User: The target is the two-component system response regulator of the tetrathionate reductase complex from Yersinia.

Target sequence: MKLGAVDFLQKPVATAPLIAALQQGFQQSEQLITRRQVQQRYASLTPREQMIAQWVMQGLINRDIADRACVSVRTVEVHRAKVMEKMAVNNLAELVSMLSPIQ

Starting minibinder: SEAEIFERVMRVAKKVKKLIDRAVSDEKKIDRVIDRLIELIKKASQSQKPYFLEVIEDMIGDVIYLGDPALAYLLKKLKEARDKVKKMLQ

Computed backbone of the complex, before any changes:
Amino acid sequence: MKLGAVDFLQKPVATAPLIAALQQGFQQSEQLITRRQVQQRYASLTPREQMIAQWVMQGLINRDIADRACVSVRTVEVHRAKVMEKMAVNNLAELVSMLSPIQ
Amino acid sequence: SEAEIFERVMRVAKKVKKLIDRAVSDEKKIDRVIDRLIELIKKASQSQKPYFLEVIEDMIGDVIYLGDPALAYLLKKLKEARDKVKKMLQ
Repeated sequence: MKLGAVDFLQKPVATAPLIAALQQGFQQSEQLITRRQVQQRYASLTPREQMIAQWVMQGLINRDIADRACVSVRTVEVHRAKVMEKMAVNNLAELVSMLSPIQ
Repeated sequence: SEAEIFERVMRVAKKVKKLIDRAVSDEKKIDRVIDRLIELIKKASQSQKPYFLEVIEDMIGDVIYLGDPALAYLLKKLKEARDKVKKMLQ
């Protein structure tokens, strides 16, 4: 359990509002950096890759994506691999988690 | 609207995909469909044209991968269409 460092600092006297303000600023700063990184990765996708990523987010299987994209399933698989590589994710769940906040 | 033009281009792109899947070699039919595709892409906004260029490039890759001699004329016309769309983006 990794709560020990916070517990050791638990006795700041009469500064609960300060602690809450620091936690909120921490969380906002972390989210901003993460959002910027995701936006930069997404911007590195070609227009085709961006559209395919959106269809993946909608839950379409490769055959449905290939039909919409007017290409072979093989070509869809190539584009999905590029999306995964450029977004630095290893599976669909990570992709969905990363892209949902910026949709 | 851009959405209407996108739909029209993609409807013709589906016809090209069918020509690929069916290994159609009828040059007159191929010319008609490819010329229509180029005409519609020309009317699209400059921001949409890179997407359509990629559609054409993907189709070229699919045809090359298939390696079917019956597709030789369609491949030639797709490459010509790619080059024309590239010039539209200059």

Reply: Every structure and binding outcome here comes from computation, with nothing measured.

User: The first step is Y65D. The binder's Tyr65, on helix 3, rests against the target's Arg74. How does this affect the predicted favourability of binding?

Reply: It goes down sharply, and the variant cannot be placed reliably on the target. Aspartate could in principle pair with arginine, but it is short and probably cannot replace the broad surface of the ring. The starting design stays.

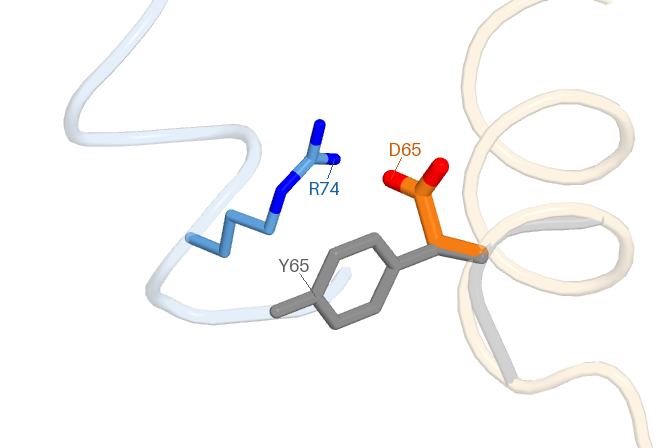
Y65D laid onto the earlier pose beside the target's Arg74, with the old side chain gray, the new one orange and target residues blue. Each close-up shows one of several predicted models, with close polar atoms joined by dashes; the text goes by what most predictions agree on, which may be fewer bonds.

User: Next come A13F and V55E together. The binder's Ala13, on helix 1, touches the target's Cys70, and its Val55, on helix 3, touches the target's Arg48. How would you describe the impact on binding?

Reply: Strongly negative, most likely, with no dependable binding arrangement predicted. Phenylalanine may crowd Cys70, or glutamate may be poorly accommodated near the binder's other acids. Neither can be blamed individually, and both are dropped.

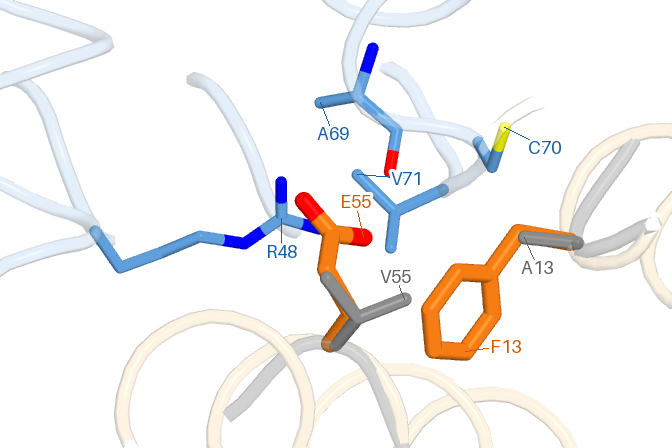
A13F and V55E laid onto the earlier pose, with the target's Arg48, Ala69, Cys70 and Val71.

User: The binder's Glu54, on helix 3, lies against the target's Thr46 and Arg48, hydrogen bonding to Thr46 and to the backbone of Arg48. Is predicted binding diminished in the E54D variant?

Reply: Yes, greatly, and its position on the target becomes uncertain. Aspartate keeps the charge but is one carbon shorter, which suggests that the carboxylate needs glutamate's reach to make those bonds. Glu54 stays.

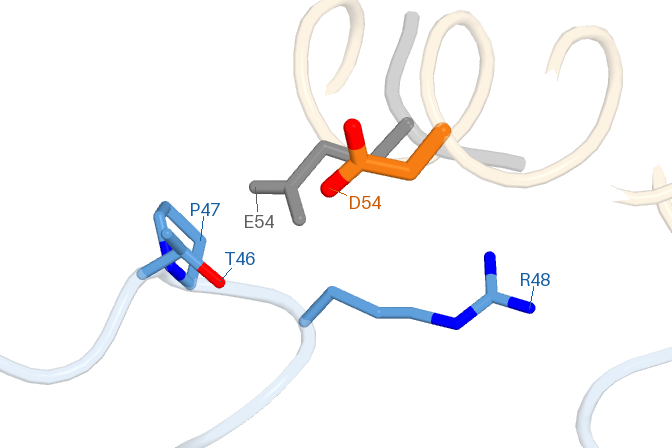
E54D beside the target's Thr46, Pro47 and Arg48.

User: Now V55D with M59F, both on helix 3. Val55 touches the target's Arg48, and Met59 touches the target's Cys70. What happens to the computed favourability of binding?

Reply: It falls steeply, with no trustworthy model of the complex. Both pairs that put an acid at binder position 55 fare badly, so negative charge may be unwelcome there, although each includes a new phenylalanine that could be responsible. Neither mutation is kept.

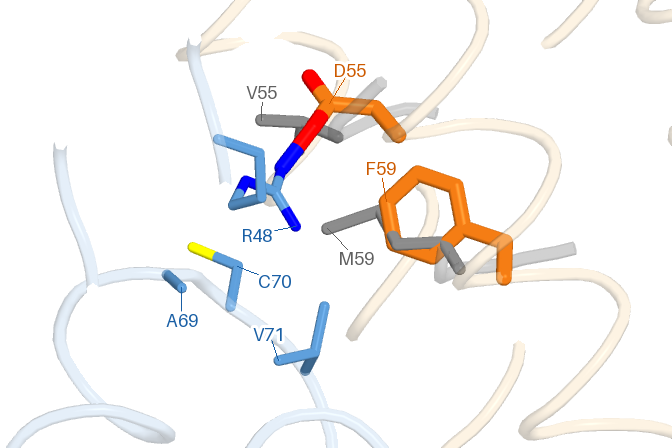
V55D and M59F near the target's Arg48, Ala69, Cys70 and Val71.

User: The binder's Gly61, on helix 3, has no steady contact with the target. What impact is G61S expected to have on binding?

Reply: A positive one, most likely. Ser61 hydrogen bonds to the target's Arg74, and the binder's Asp62 gains a salt bridge to the same arginine. These links may help, as may replacing a flexible glycine within a helix. This becomes the best design so far.

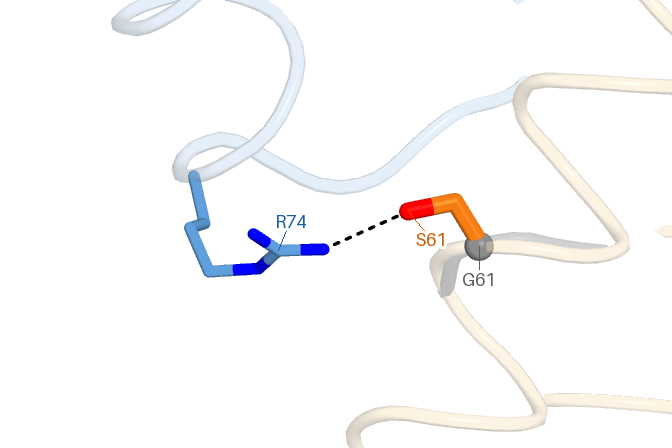
G61S beside the target's Arg74.

User: On that design, take M10W with Y51Q. Met10, on helix 1, touches the target's Cys70. Tyr51, on helix 3, lies against the target's Pro47, Arg48 and Met51 and hydrogen bonds to Arg48. Is modelled binding diminished?

Reply: Yes, by a wide margin. Trp10 spreads over the target's Arg68, Ala69 and Cys70 and hydrogen bonds to the Arg68 backbone. Gln51 still touches Pro47 and Met51 but loses Arg48 entirely. That loss is a plausible cause, though the paired change leaves it unproven. Both mutations are discarded.

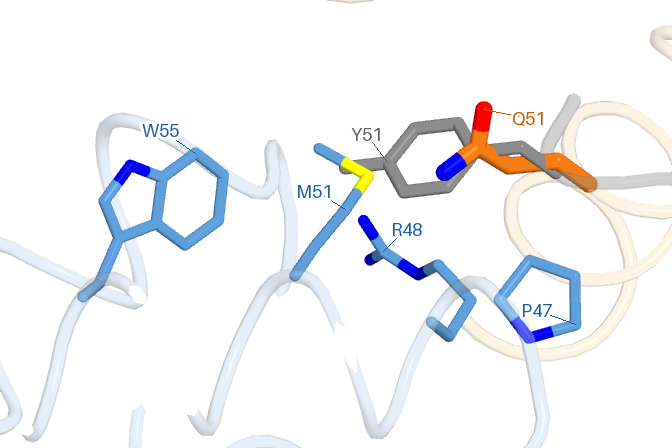
Y51Q with the target's Pro47, Arg48, Met51 and Trp55.

User: Y65K returns to the binder tyrosine that leans on the target's Arg74. How is the predicted favourability of binding affected?

Reply: It drops a long way from the best design so far, and no convincing placement emerges. Lysine may repel the arginine, but since aspartate also does badly, the simpler inference is that this position needs the ring more than either charge. Tyr65 stays.

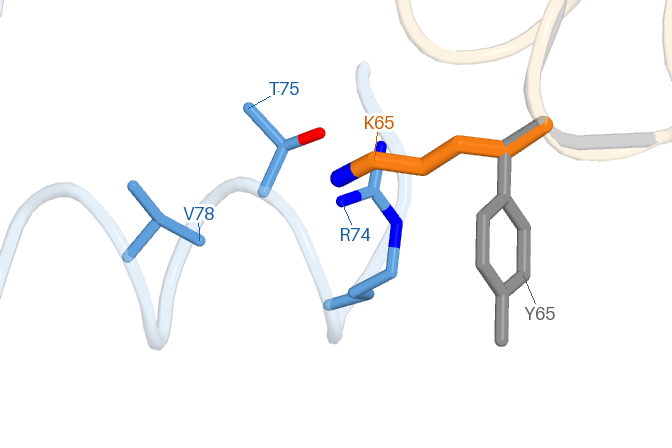
Y65K laid onto the earlier pose, with the target's Arg74, Thr75 and Val78.

User: E54M replaces the glutamate that bonds to the target's Thr46 and Arg48 backbone. How would you describe its predicted impact?

Reply: Very negative, most likely, and the binding geometry is no longer clear. Methionine has comparable length but lacks a carboxylate to accept those hydrogen bonds. Taken with E54D, this suggests that reach and chemistry both matter, and the glutamate is retained.

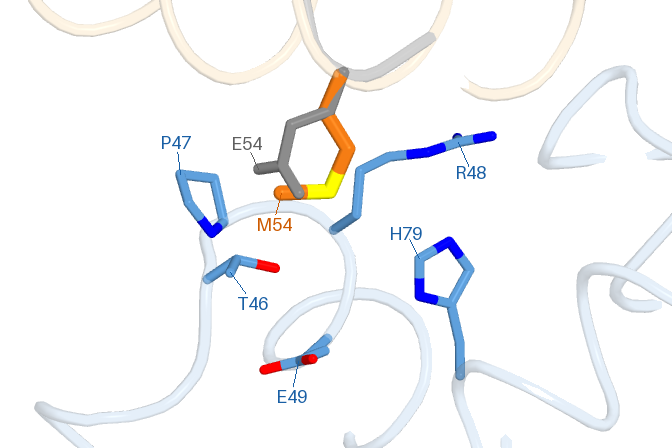
E54M laid onto the earlier pose, with the target's Thr46, Pro47, Arg48, Glu49 and His79.

User: The binder's Pro50, on helix 3, only grazes the target's Pro47. Is binding expected to be diminished in the P50Q variant?

Reply: No, it is predicted to be about the same. Gln50 makes fuller contact with Pro47, but this peripheral touch apparently adds little. The mutation is not carried forward.

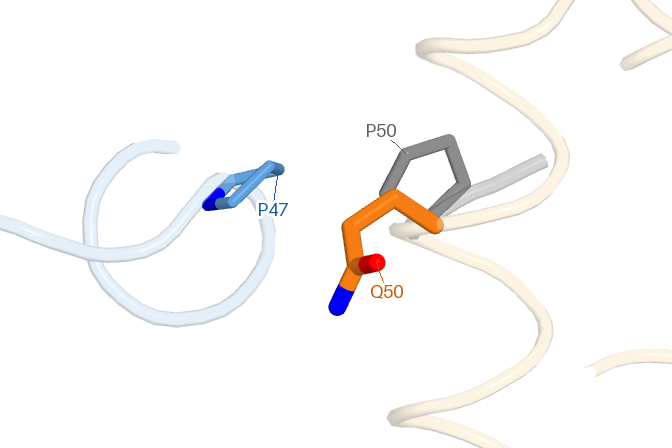
P50Q beside the target's Pro47.

User: Next are E54S and D62H. Glu54 bonds to the target's Thr46 and Arg48 backbone. Asp62, also on helix 3, sits against the target's Ser72, hydrogen bonds to its backbone and side chain and to Thr75, and forms a salt bridge with Arg74. How does the computed favourability of binding respond?

Reply: It goes down heavily, leaving no reliable bound arrangement. Both carboxylates disappear, probably taking their hydrogen bonds with them. Other changes at position 54 are damaging alone, so this says little about histidine at 62. Both are dropped.

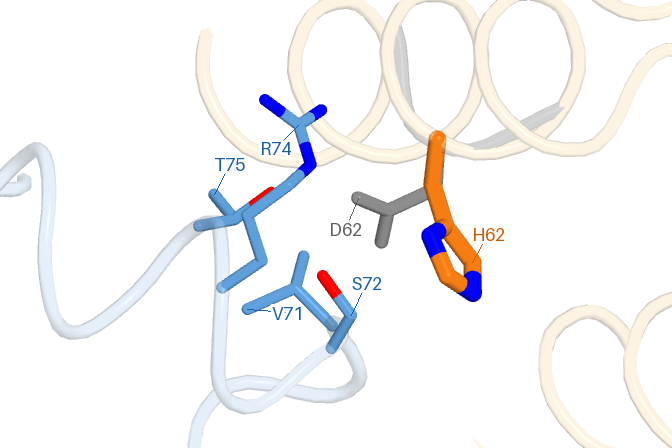
D62H laid onto the earlier pose, with the target's Val71, Ser72, Arg74 and Thr75.

User: R8E reverses a charge on helix 1, where the binder's Arg8 makes no lasting contact with the target. What is the predicted impact on binding?

Reply: Positive, most likely. Glu8 makes no steady contact either, and the links from the binder's Ser61 and Asp62 to the target's Arg74 disappear, so the contacts do not explain the gain. The variant, carrying G61S and R8E, is now the best design so far.

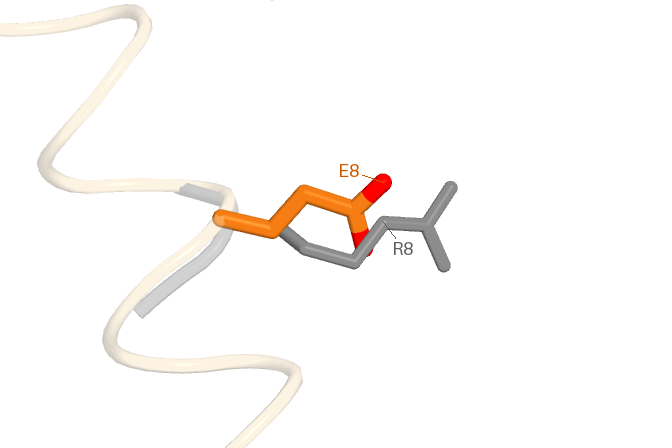
R8E, with no target residue close enough to be drawn.

User: With that as the base, consider E54V, again at the glutamate that meets the target's Thr46 and Arg48. Is predicted binding diminished?

Reply: Yes, severely, and the variant finds no well-defined place on the target. Valine is short, branched and nonpolar, so it presumably offers neither the reach nor the hydrogen bonding of glutamate. Glu54 remains.

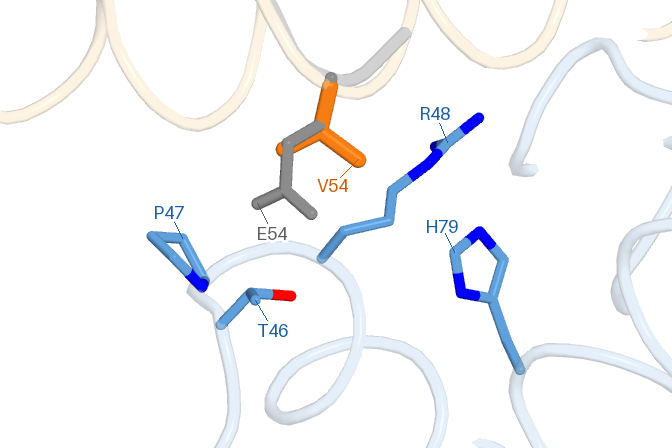
E54V laid onto the earlier pose, with the target's Thr46, Pro47, Arg48 and His79.

User: Y51V replaces the binder tyrosine that covers the target's Pro47, Arg48 and Met51 and hydrogen bonds to Arg48. How is the modelled favourability of binding affected?

Reply: It goes down a great deal. Val51 keeps Pro47 and Met51 but no longer reaches Arg48. The binder's Phe6 gains contact with the target's Met51, while Glu54 loses its close fit against Thr46. Glutamine at 51 also loses Arg48, so tyrosine's long ring and hydroxyl seem important for holding that arginine. Tyr51 is kept.

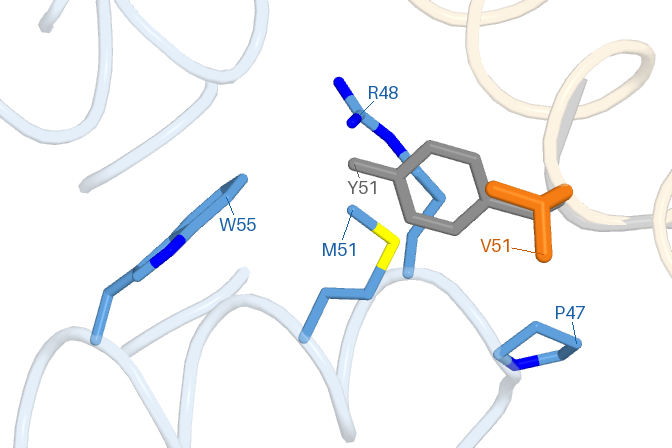
Y51V with the target's Pro47, Arg48, Met51 and Trp55.

User: M10L changes the helix 1 methionine that touches the target's Cys70. How would you describe the expected impact?

Reply: Strongly negative, most likely, with no credible placement of the binder. Leucine is similarly hydrophobic, so shape may be the issue: methionine's flexible, unbranched chain could fit where a branched one does not. The contacts cannot confirm this, and Met10 stays.

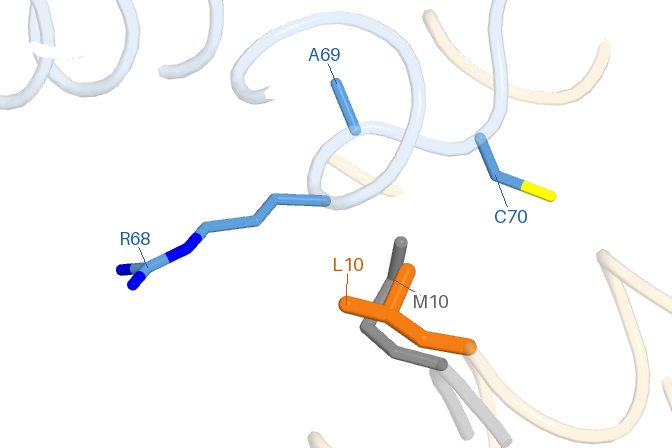
M10L near the target's Arg68, Ala69 and Cys70.

User: Now V55Q with M59W. The binder's Val55 touches the target's Arg48, and its Met59 touches the target's Cys70. Is predicted binding diminished in this variant?

Reply: No; it is enhanced. Gln55 hydrogen bonds to the target's Arg48 and Ala69 backbone, and Trp59 to the Cys70 backbone. Glutamine's amide and tryptophan's ring NH can donate hydrogen bonds, which the acids and phenylalanine tried at these positions cannot. That may explain the gain, though neither mutation can take the credit alone. Both join the best design so far.

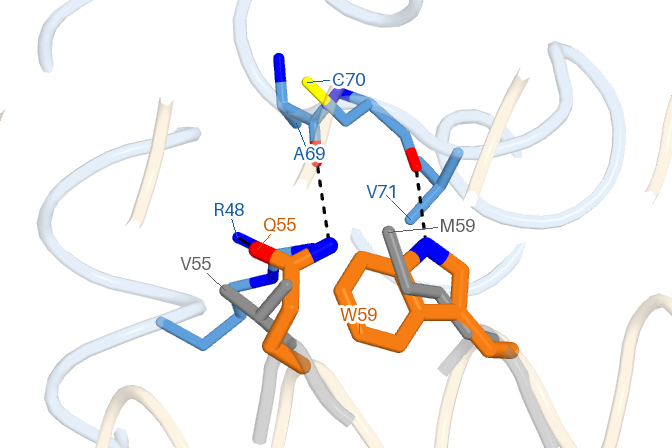
V55Q and M59W with the target's Arg48, Ala69, Cys70 and Val71.

User: D62N swaps an acid for an amide at the binder residue that hydrogen bonds to the target's Ser72 and Thr75. What happens to the computed favourability of binding?

Reply: It goes down. Asn62 only brushes Ser72 and Thr75, and the binder's Asp58 loses contact with the target's Val71. Met10 now touches the target's Ala69, and Gln55 rests on Arg48 and bonds to the Cys70 backbone, but these gains do not compensate. A carboxylate is probably the better acceptor for the hydroxyls and backbone NH here, so Asp62 stays.

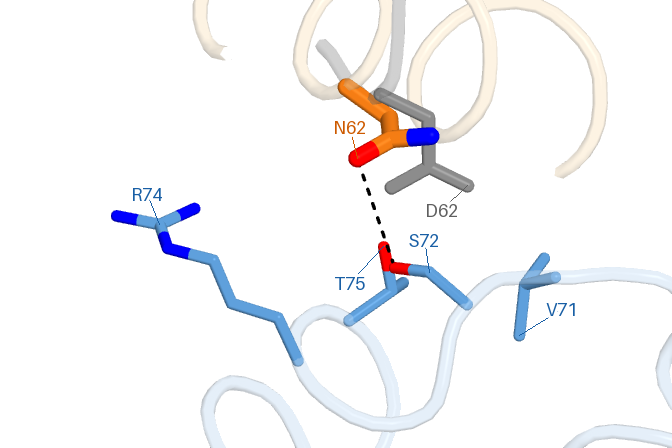
D62N with the target's Val71, Ser72, Arg74 and Thr75.

User: The binder's Lys14, on helix 1, lies against the target's Cys70. What is the predicted impact of K14E?

Reply: Negligible, most likely. Glu14 touches Cys70 too, which suggests that the contact relies on the carbon stem of the side chain more than its charge. The mutation is not adopted.

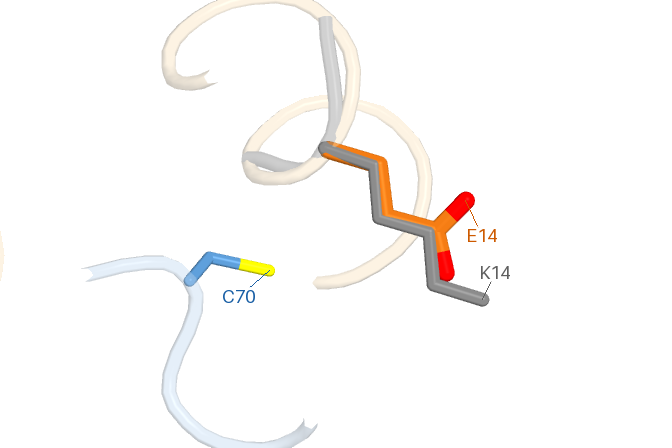
K14E beside the target's Cys70.

User: Which design is best overall, and what does this target want from a binder?

Reply: The best carries R8E, V55Q, M59W and G61S. It is predicted to bind far better than the starting design, with a confidently modelled interface.

Final sequence: SEAEIFEEVMRVAKKVKKLIDRAVSDEKKIDRVIDRLIELIKKASQSQKPYFLEQIEDWISDVIYLGDPALAYLLKKLKEARDKVKKMLQ

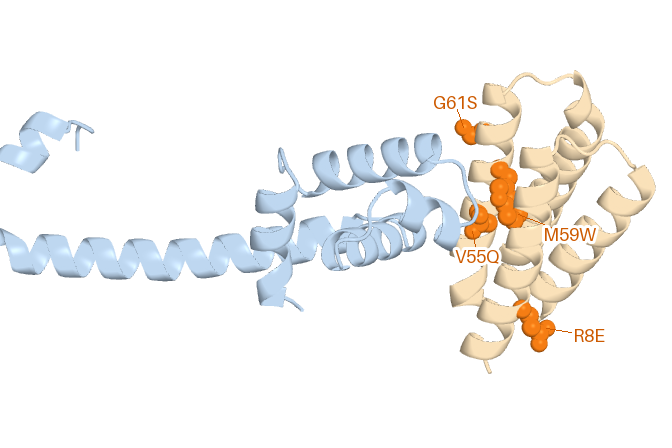
The whole final complex, with the target pale blue, the binder pale orange and side chains that differ from the start as orange spheres.

The predictions favor a binder whose helix 3 carries the interface, with tyrosines and precisely placed acids. Tyr51 covers the target's Pro47, Arg48 and Met51, and Tyr65 leans on Arg74. Glu54 has the length and carboxylate to bond with the target's Thr46 and Arg48 backbone, while Asp62 does similar work at Ser72 and Thr75. Asp58 pairs with the target's Arg48 and bonds to His79, though no step tests it.

Around the target's Ala69 and Cys70, the predictions favor Gln55 and Trp59 together, offering hydrogen bonds to the backbone, with Met10, Ala13, Lys14 and Lys17 of helix 1 resting against Cys70. Ser61 and Glu8 each improve predicted binding, although neither keeps a steady target contact in the final model. Positions 14 and 50 tolerate the substitutions tried.

The changes to avoid, by these predictions, are removing either tyrosine ring, shortening or neutralizing Glu54, neutralizing Asp62 and putting leucine at 10. An acid at 55 is also suspect, though it appears only alongside other mutations.